# Shaping a minibinder against an MqsA family antitoxin

The surface covered by the binder lay mainly on helices near the C-terminus of the target, a type II toxin-antitoxin system MqsA family antitoxin from Piscirickettsia. The binder was a helical protein of 80 residues.

Target sequence: MTKKTQCPLCGEFEVLRQTKAVTHTFKGHKLEVMQPGEYCGACGESILSPADLKATAKEIEQWRSEISGRLTPQDVKRIRNGLKLNQKEAGAIFGGGPNAFSRYENGLARIPKAVEFLFKMLDQYPNETTVRAVSSVINLSCLAFQSKKIKQANR

Starting binder: MDIYEEAIELFGKGIEELVKKSPEVFKLAEKLAKEMKKMFKKMTEDEDDDEEEIKEILAYAAMVQYAILGEEYLELKKKQ

Structure prediction before any mutation:
């Protein structure tokens, strides 16, 4: 499609849908990705839809996580599969809800550091009984702390 | 005291009791403590982490350590 649309930033009718090489910088490292999006030929601004961002999110997050020593989207998926949990089960056990692990594994959200800590430990100690014990401890802690909150509020 | 501080205290005391029950559990606790300290340092070397995030990590660390030590103790009892 070659129809030009109006740029929301500069007002010129020079916006076209295309894919451009975009360089990301993180902790002194550089990554070049092919970013689909709308680009203004007048002012050079990019207009990226959620779909455009999703197209490159996993690649960028994989790269950033490798540099920072964090679990990558691929690592999260690997560890979850090794624990024999689907994404819904993992979200229920480790928090964030049924869509959380889909987002982590697609680079659309970064796994919280506390959950990453658990995943790194369970990766080293992958026994099924240990996973069930951790799940039970997490659930019991949530119930116990909710009970203490109710008692403190009622005093 | 917030929920994370309560978890750290609760599971810290549980770990203290578990390590008293056997030398094998104590040895595992020392190994885990070294590994977790190294991992925690790596994960928090970025100075942007706030106090609540640090407490959340520490709470989850206590929970997982307690669970691993508890399983070790139970496995040792089955062999006796």
């Amino acid at each position: 499609m070659t129809k030009k649309t109006q740029c929301p930033l500069c007002g010129e009718f020079e916006v076209l849908r295309q894919t451009k090489a975009v360089t990301h910088t993180f902790k002194g490292h550089k990554l070049e990705v092919m970013q689909p999006g709308e680009y203004c030929g007048a002012c050079g601004e990019s207009i990226l839809s959620p779909a455009d961002l999703k197209a490159t999110a996993k690649e960028i997050e994989q790269w950033r996580s490798e540099i920072s020593g964090r679990l990558t989207p691929q690592d999260v998926k690997r560890i979850r599969n090794g624990l024999k949990l689907n994404q819904k089960e993992a979200g229920a056990i480790f928090g964030g809800g049924p869509n959380a692990f889909s987002r982590y594994e697609n680079g659309l959200a970064r796994i919280p550091k506390a959950v990453e800590f658990l995943f790194k430990m369970l990766d080293q100690y992958p026994n099924e009984t240990t996973v069930r014990a951790v799940s039970s401890v997490i659930n019991l802690s949530c119930l116990a702390f909710q009970s203490k909150k109710i008692k403190q509020a009622n005093r | 005291m917030d929920i994370y501080e309560e978890a750290i205290e609760l599971f810290g005391k549980g770990i203290e009791e578990l390590v008293k029950k056997s030398p094998e559990v104590f040895k595992l606790a020392e190994k885990l403590a070294k590994e977790m300290k190294k991992m925690f340092k790596k994960m928090t070397e970025d100075e942007d982490d706030d106090e609540e995030e640090i407490k959340e990590i520490l709470a989850y660390a206590a929970m997982v350590q307690y669970a691993i030590l508890g399983e070790e103790y139970l496995e040792l009892k089955k062999k006796q």

All structures and binding effects described here were computed, and none was measured in a laboratory.

At the start, the binder's second and third helices covered the target's nonpolar A114, F117, L118, M121, V134 and V137, with K113 and Y125 alongside. Each mutant was made from the best design so far and compared with it, and mutations were carried forward only where stated. Mutated positions always belong to the binder.

## The third helix and its neighbors

The first mutant combined F to Y at position 40 with I to D at position 57, and was predicted to bind far more weakly. No reliable complex emerged. The binder's F40 had only grazed target F117, but I57 had rested against target K113, A114 and F117. Putting a charge on that largely nonpolar patch was the likelier problem.

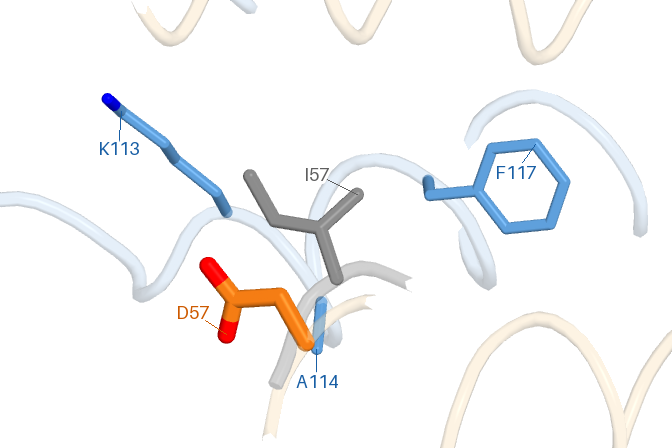
I to D at position 57 beside target K113, A114 and F117, with the old side chain gray, the new one orange and target residues blue. These views use one predicted model apiece and draw its polar contacts as dashes; only those that persist from model to model count as bonds in the text.

With I to T at position 57 and Y to M at position 60, predicted binding was weaker. Again the placement was uncertain. The binder's Y60 had covered target A114 and L118, so a smaller, more polar threonine and the loss of a ring may both have thinned the packing around A114.

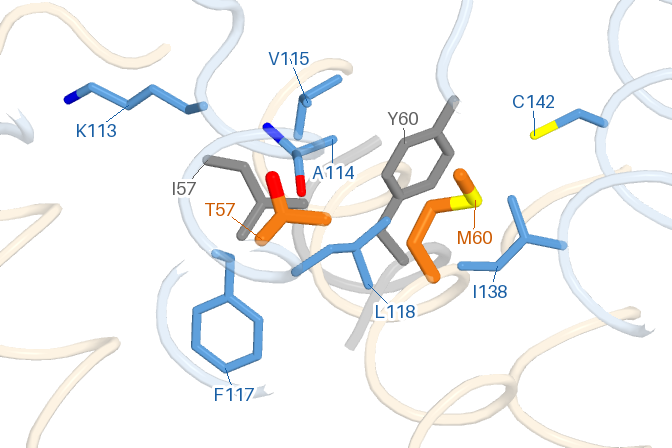
I to T at position 57 and Y to M at position 60, near target K113, A114, F117 and L118.

Changing M to A at position 63 and Y to Q at position 66 sent computed binding down, with no dependable arrangement of the chains. The binder's M63 had leaned on target V137, which Y66 only brushed. Alanine was perhaps too short to cover that valine.

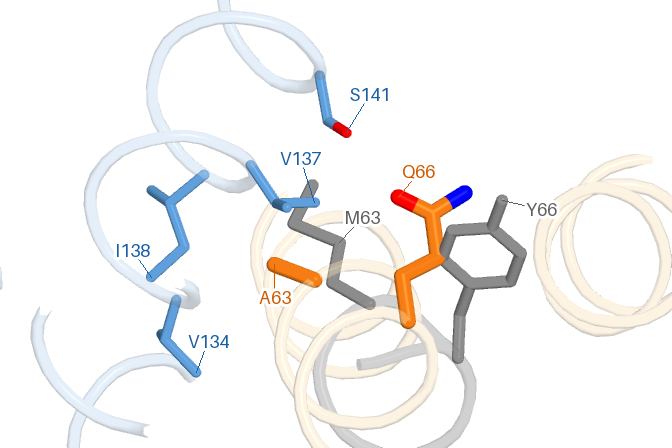
M to A at position 63 and Y to Q at position 66, near target V134, V137 and I138.

A mutant with Y to W at position 60 and A to E at position 67 came out behind in the prediction. Tryptophan retained the contacts with target A114 and L118. Glutamate, however, reached only target A133, where alanine had also met V134 and V137, and the binder's I3 and A7 left target F145. The nonpolar valines probably suited a small, uncharged neighbor better.

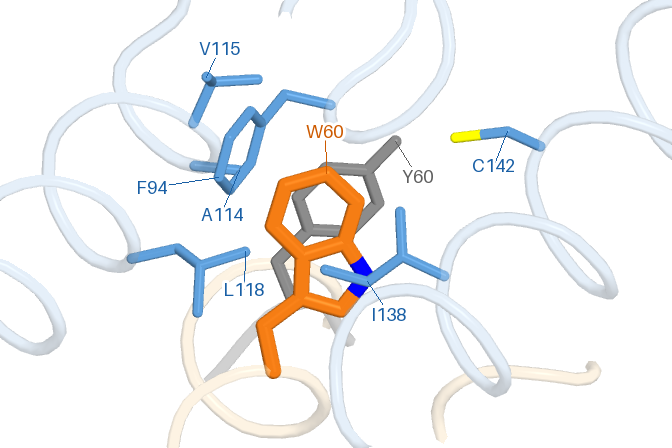
Y to W at position 60, near target A114, L118 and I138.

## The face around target F117

After M to L at position 43 and E to Q at position 56, the modelled interface improved, and both mutations were carried forward. Leucine preserved methionine's packing against target K113, E116 and F117 and the backbone hydrogen bond to K113, while also reaching target R70. Glutamine stayed against target A114, as glutamate had, although the binder's A7 lost target F145. Either leucine's fit or the removal of a charge beside A114 could have helped.

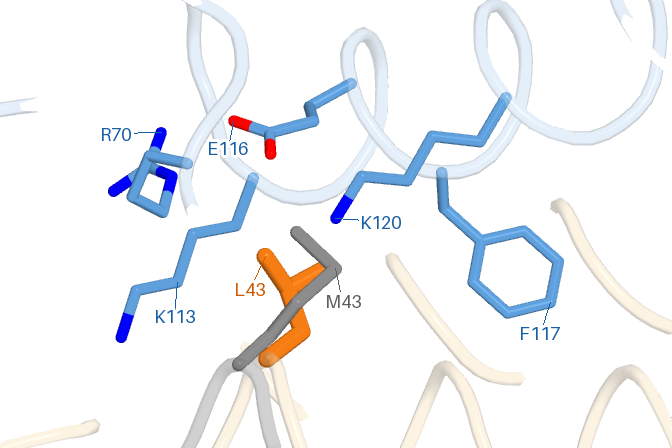
M to L at position 43, among target R70, K113, E116, F117 and K120.

The next mutant, M to S at position 36 with M to I at position 39, was predicted to bind more tightly and became the best design so far. Serine kept target F117 but gave up M121, while isoleucine retained F117, K120 and M121. Along the same helix, the binder's L28, L32 and E35 gained contacts with target Y125, M121 and Q124, respectively. Replacing two long methionines may have let this helix settle closer.

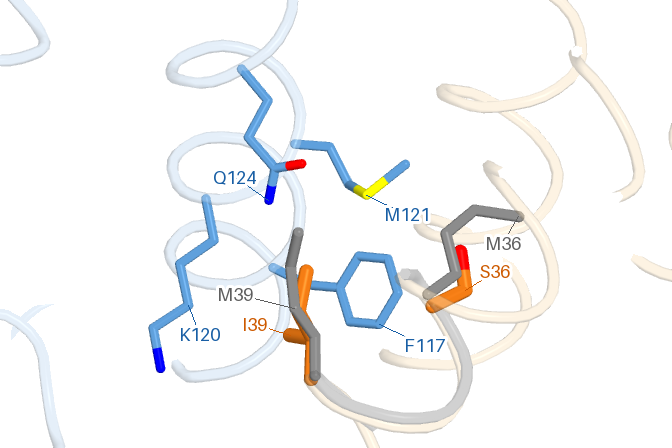
M to S at position 36 and M to I at position 39, near target F117, K120 and M121.

Combining Q to R at position 56, Y to S at position 60 and A to Y at position 61 made predicted binding weaker. Arginine scarcely reached target A114. Serine still met A114 and L118 and hydrogen-bonded to the A114 backbone, while tyrosine took over alanine's contact with target F117. The binder's L28 and L32 lost target Y125 and M121, respectively, suggesting that the redistributed bulk disturbed the neighboring helix.

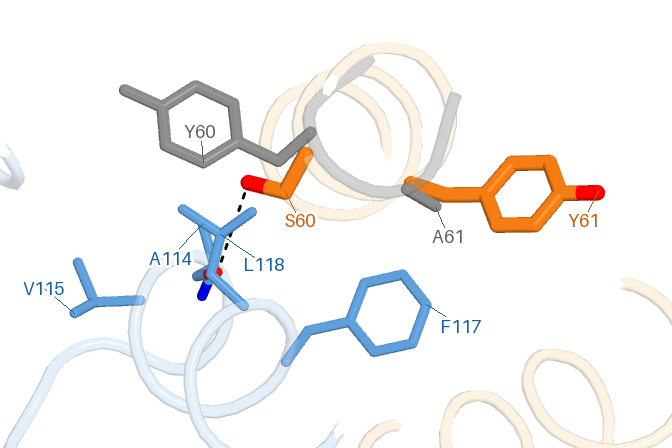
Y to S at position 60 and A to Y at position 61, near target A114, F117 and L118.

## The rim and the patch around target V134

With E to A at position 6 and E to D at position 71, computed binding was essentially unchanged. Position 6 lost its salt bridge to target K148, while position 71 stayed against target T129 and added a hydrogen bond to T130. These polar contacts either mattered little or offset each other.

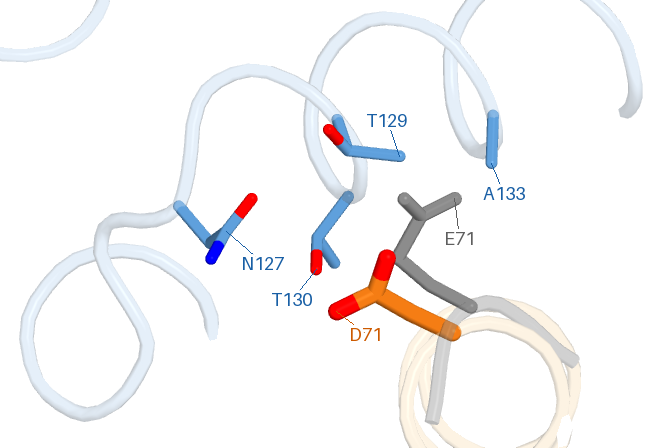
E to D at position 71, near target N127, T129 and T130.

The modelled interface deteriorated with I to V at position 57, Q to I at position 65 and A to W at position 67. Valine held target K113 and A114 and added F117, whereas position 65 lost its faint contact with target M121. Tryptophan touched target A133 but not V134, which alanine had reached, and the binder's L28, L32 and V64 each lost packing. Like glutamate earlier, tryptophan may have been too large here.

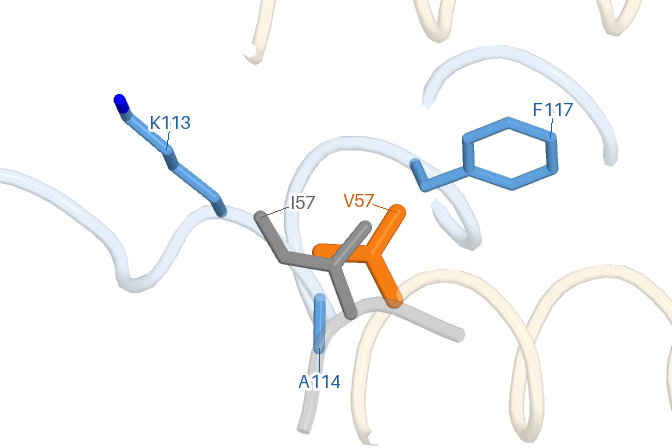
I to V at position 57, beside target K113, A114 and F117.

A mutant carrying D to V at position 46, M to G at position 63 and V to Y at position 64 was predicted to bind more weakly. The binder's loop forfeited a salt bridge to target K27, and glycine kept almost none of methionine's contact with target V137 and I138. Tyrosine retained target L118, M121 and L122 but traded F117 for V134. Despite gains elsewhere, the binder's L28 and L32 left target Y125, perhaps displaced by the bulky ring.

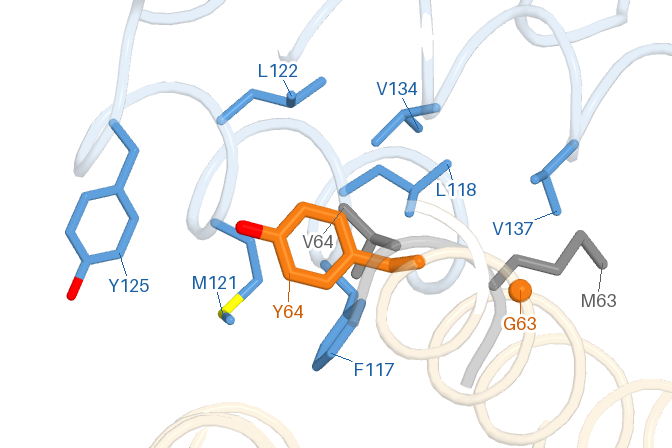
M to G at position 63 and V to Y at position 64, near target F117, L118, M121, V134 and V137.

Pairing A to L at position 7 with D to E at position 48 left predicted binding about level. Leucine reached target V137, where alanine had made no lasting contact, but glutamate dropped aspartate's salt bridge to target K113. The gain and loss may have cancelled.

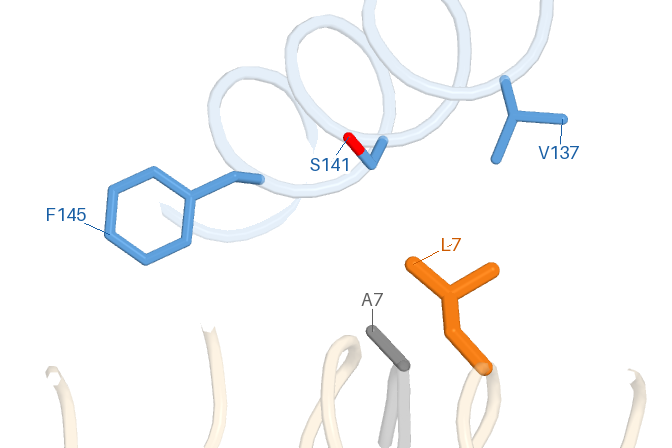
A to L at position 7, near target V137, S141 and F145.

When A to L at position 7 was joined by M to V at position 63 and V to I at position 64, computed binding went up, and all three were carried forward. Leucine again met target V137, and valine kept V137 while exchanging I138 for V134. Isoleucine retained target F117, L118, M121 and L122 and added V134. The binder's Y60 also reached target I138, and K42 reached G69. Branched aliphatic side chains seemed to fill this hydrophobic patch well, though no single mutation could be credited.

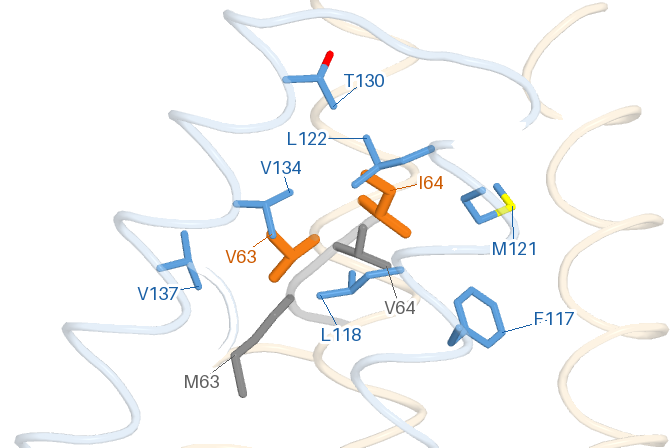
M to V at position 63 and V to I at position 64, near target F117, L118, M121, V134 and V137.

## Target A114 and the flanking contacts

Introducing K to D at position 42 and Y to D at position 60 made predicted binding much weaker. Position 42 lost target G69, and position 60, formerly against target A114, L118 and I138, merely skimmed A114. The binder shifted, and its L43 and D48 lost target K113. A short carboxylate was probably a poor substitute for a ring on this nonpolar surface.

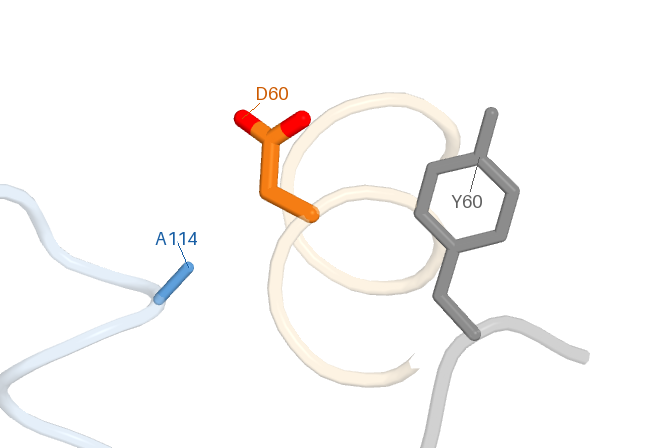
Y to D at position 60 near target A114, with the previous binder laid onto the new pose.

The mutant with I to V at position 57 and Y to V at position 60 came out far behind in the prediction. Position 57 kept only target K113, and position 60 now met target F117 and L118, so both had left A114. Contact between position 60 and target I138 also disappeared. Hydrophobic character without sufficient reach was apparently not enough.

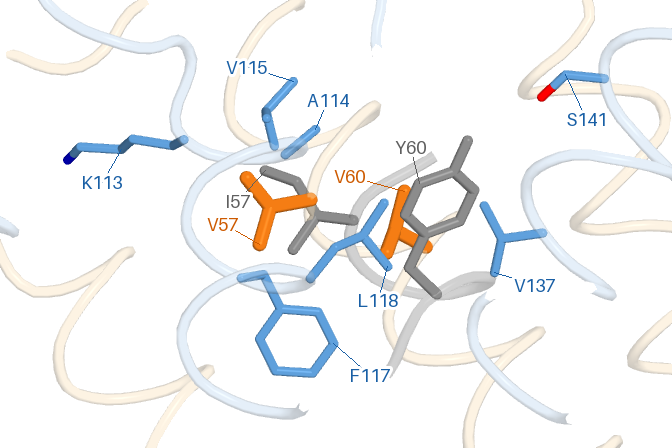
I to V at position 57 and Y to V at position 60, near target K113, A114, F117 and L118.

With L to E at position 32, S to H at position 36 and A to P at position 61, computed binding fell sharply, and no trustworthy complex was obtained. The binder's L32 had covered target M121 and Y125, while S36 and A61 had adjoined target F117. A charge on nonpolar surface, a rigid ring in place of serine and a helix-breaking proline were all plausible causes.

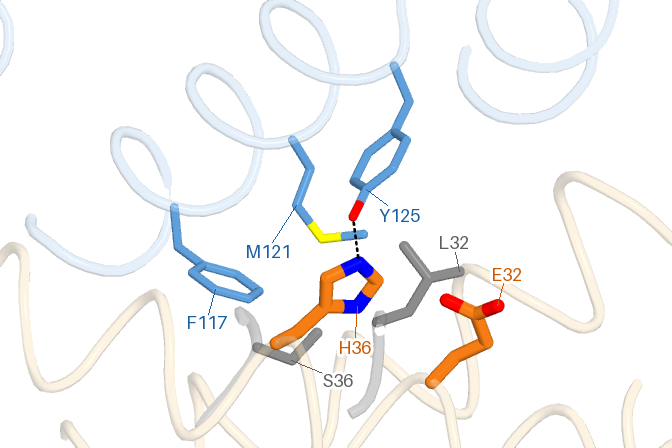
L to E at position 32 and S to H at position 36, near target F117, M121 and Y125.

A mutant combining F to Y at position 40, D to F at position 46 and I to H at position 57 was predicted to bind far more weakly. Its placement could not be established. Phenylalanine could not replace the salt bridge to target K27, and histidine was a polar substitute for isoleucine against target K113 and A114. The tyrosine had also appeared in the first mutant, so it too remained suspect.

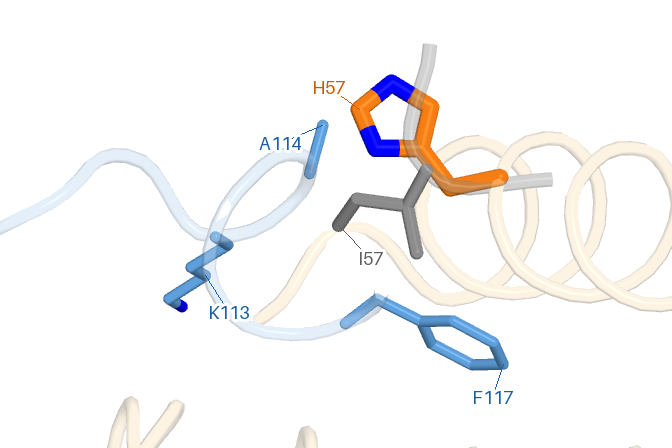
I to H at position 57 near target K113, A114 and F117, with the mutant laid onto the earlier pose.

After L to V at position 43 and I to W at position 57, the modelled interface deteriorated greatly. Valine kept target R70 and K113 but lost E116, F117 and the backbone hydrogen bond. Tryptophan held target K113 and exchanged A114 for F117, while the binder's I39 lost target M121. One side chain was probably too short and the other too bulky.

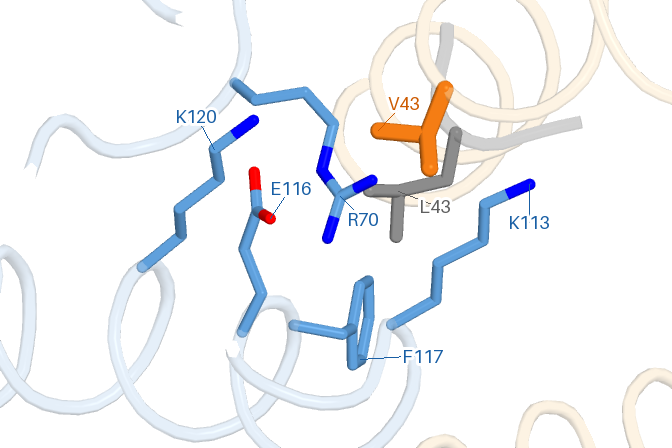
L to V at position 43, among target R70, K113, E116, F117 and K120.

Changing E to Q at position 35 and D to E at position 46 made no appreciable difference to predicted binding. Glutamine preserved the hydrogen bond to target Q124 and added one to Y125, and glutamate maintained the salt bridge to target K27. Both sites seemed tolerant of similar polar side chains.

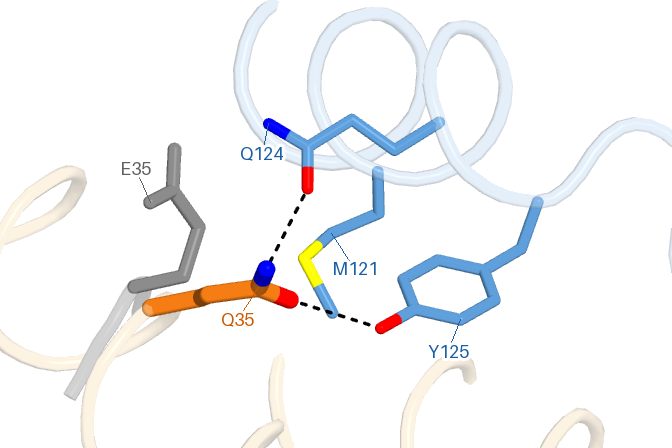
E to Q at position 35, near target M121, Q124 and Y125.

## What the target favors

The best design overall was the mutant that brought together L7, V63 and I64 in the binder, having inherited S36, I39, L43 and Q56. Its predicted binding was far stronger than that of the starting design, and its interface was modelled with confidence.

Final binder: MDIYEELIELFGKGIEELVKKSPEVFKLAEKLAKESKKIFKKLTEDEDDDEEEIKQILAYAAVIQYAILGEEYLELKKKQ

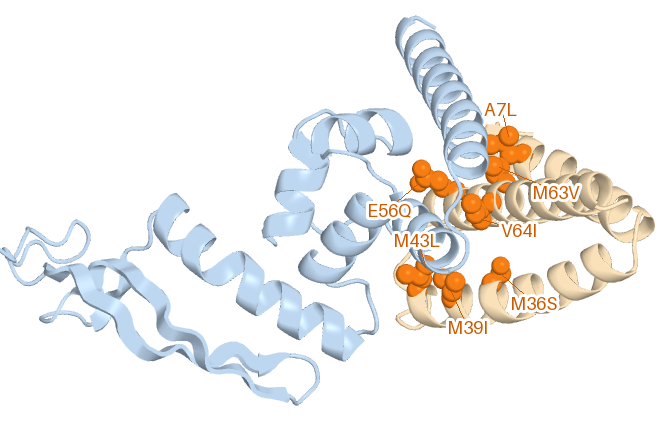
The final complex, with the target pale blue, the binder pale orange and side chains that differ from the start as orange spheres.

The predictions favored closely fitted nonpolar cover over the target's helices, although mutations were always tested in groups, so individual preferences remain inferences. On the binder's second helix, that meant L32 against target M121 and Y125, a small S36 beside I39 over target F117, and L43 reaching from target R70 to F117. On the third, it meant I57 and Y60 around target A114, since every mutant that replaced either came out behind in the prediction. The binder's I64 spanned target F117, L118, M121, L122 and V134, while V63 and L7 covered target V137.

At the rim, the models supported a hydrogen-bonding residue at binder position 35 for target Q124, an acid at 46 for target K27, and the binder's D48 and D49 beside target K113. Extra polar contacts brought no evident gain. The predictions argued against acids at binder positions 32, 57, 60 and 67, bulky rings at 57, 61, 64 and 67, proline at 61, and trimming the side chains at 43 or 60 to valine, or at 63 to alanine or glycine.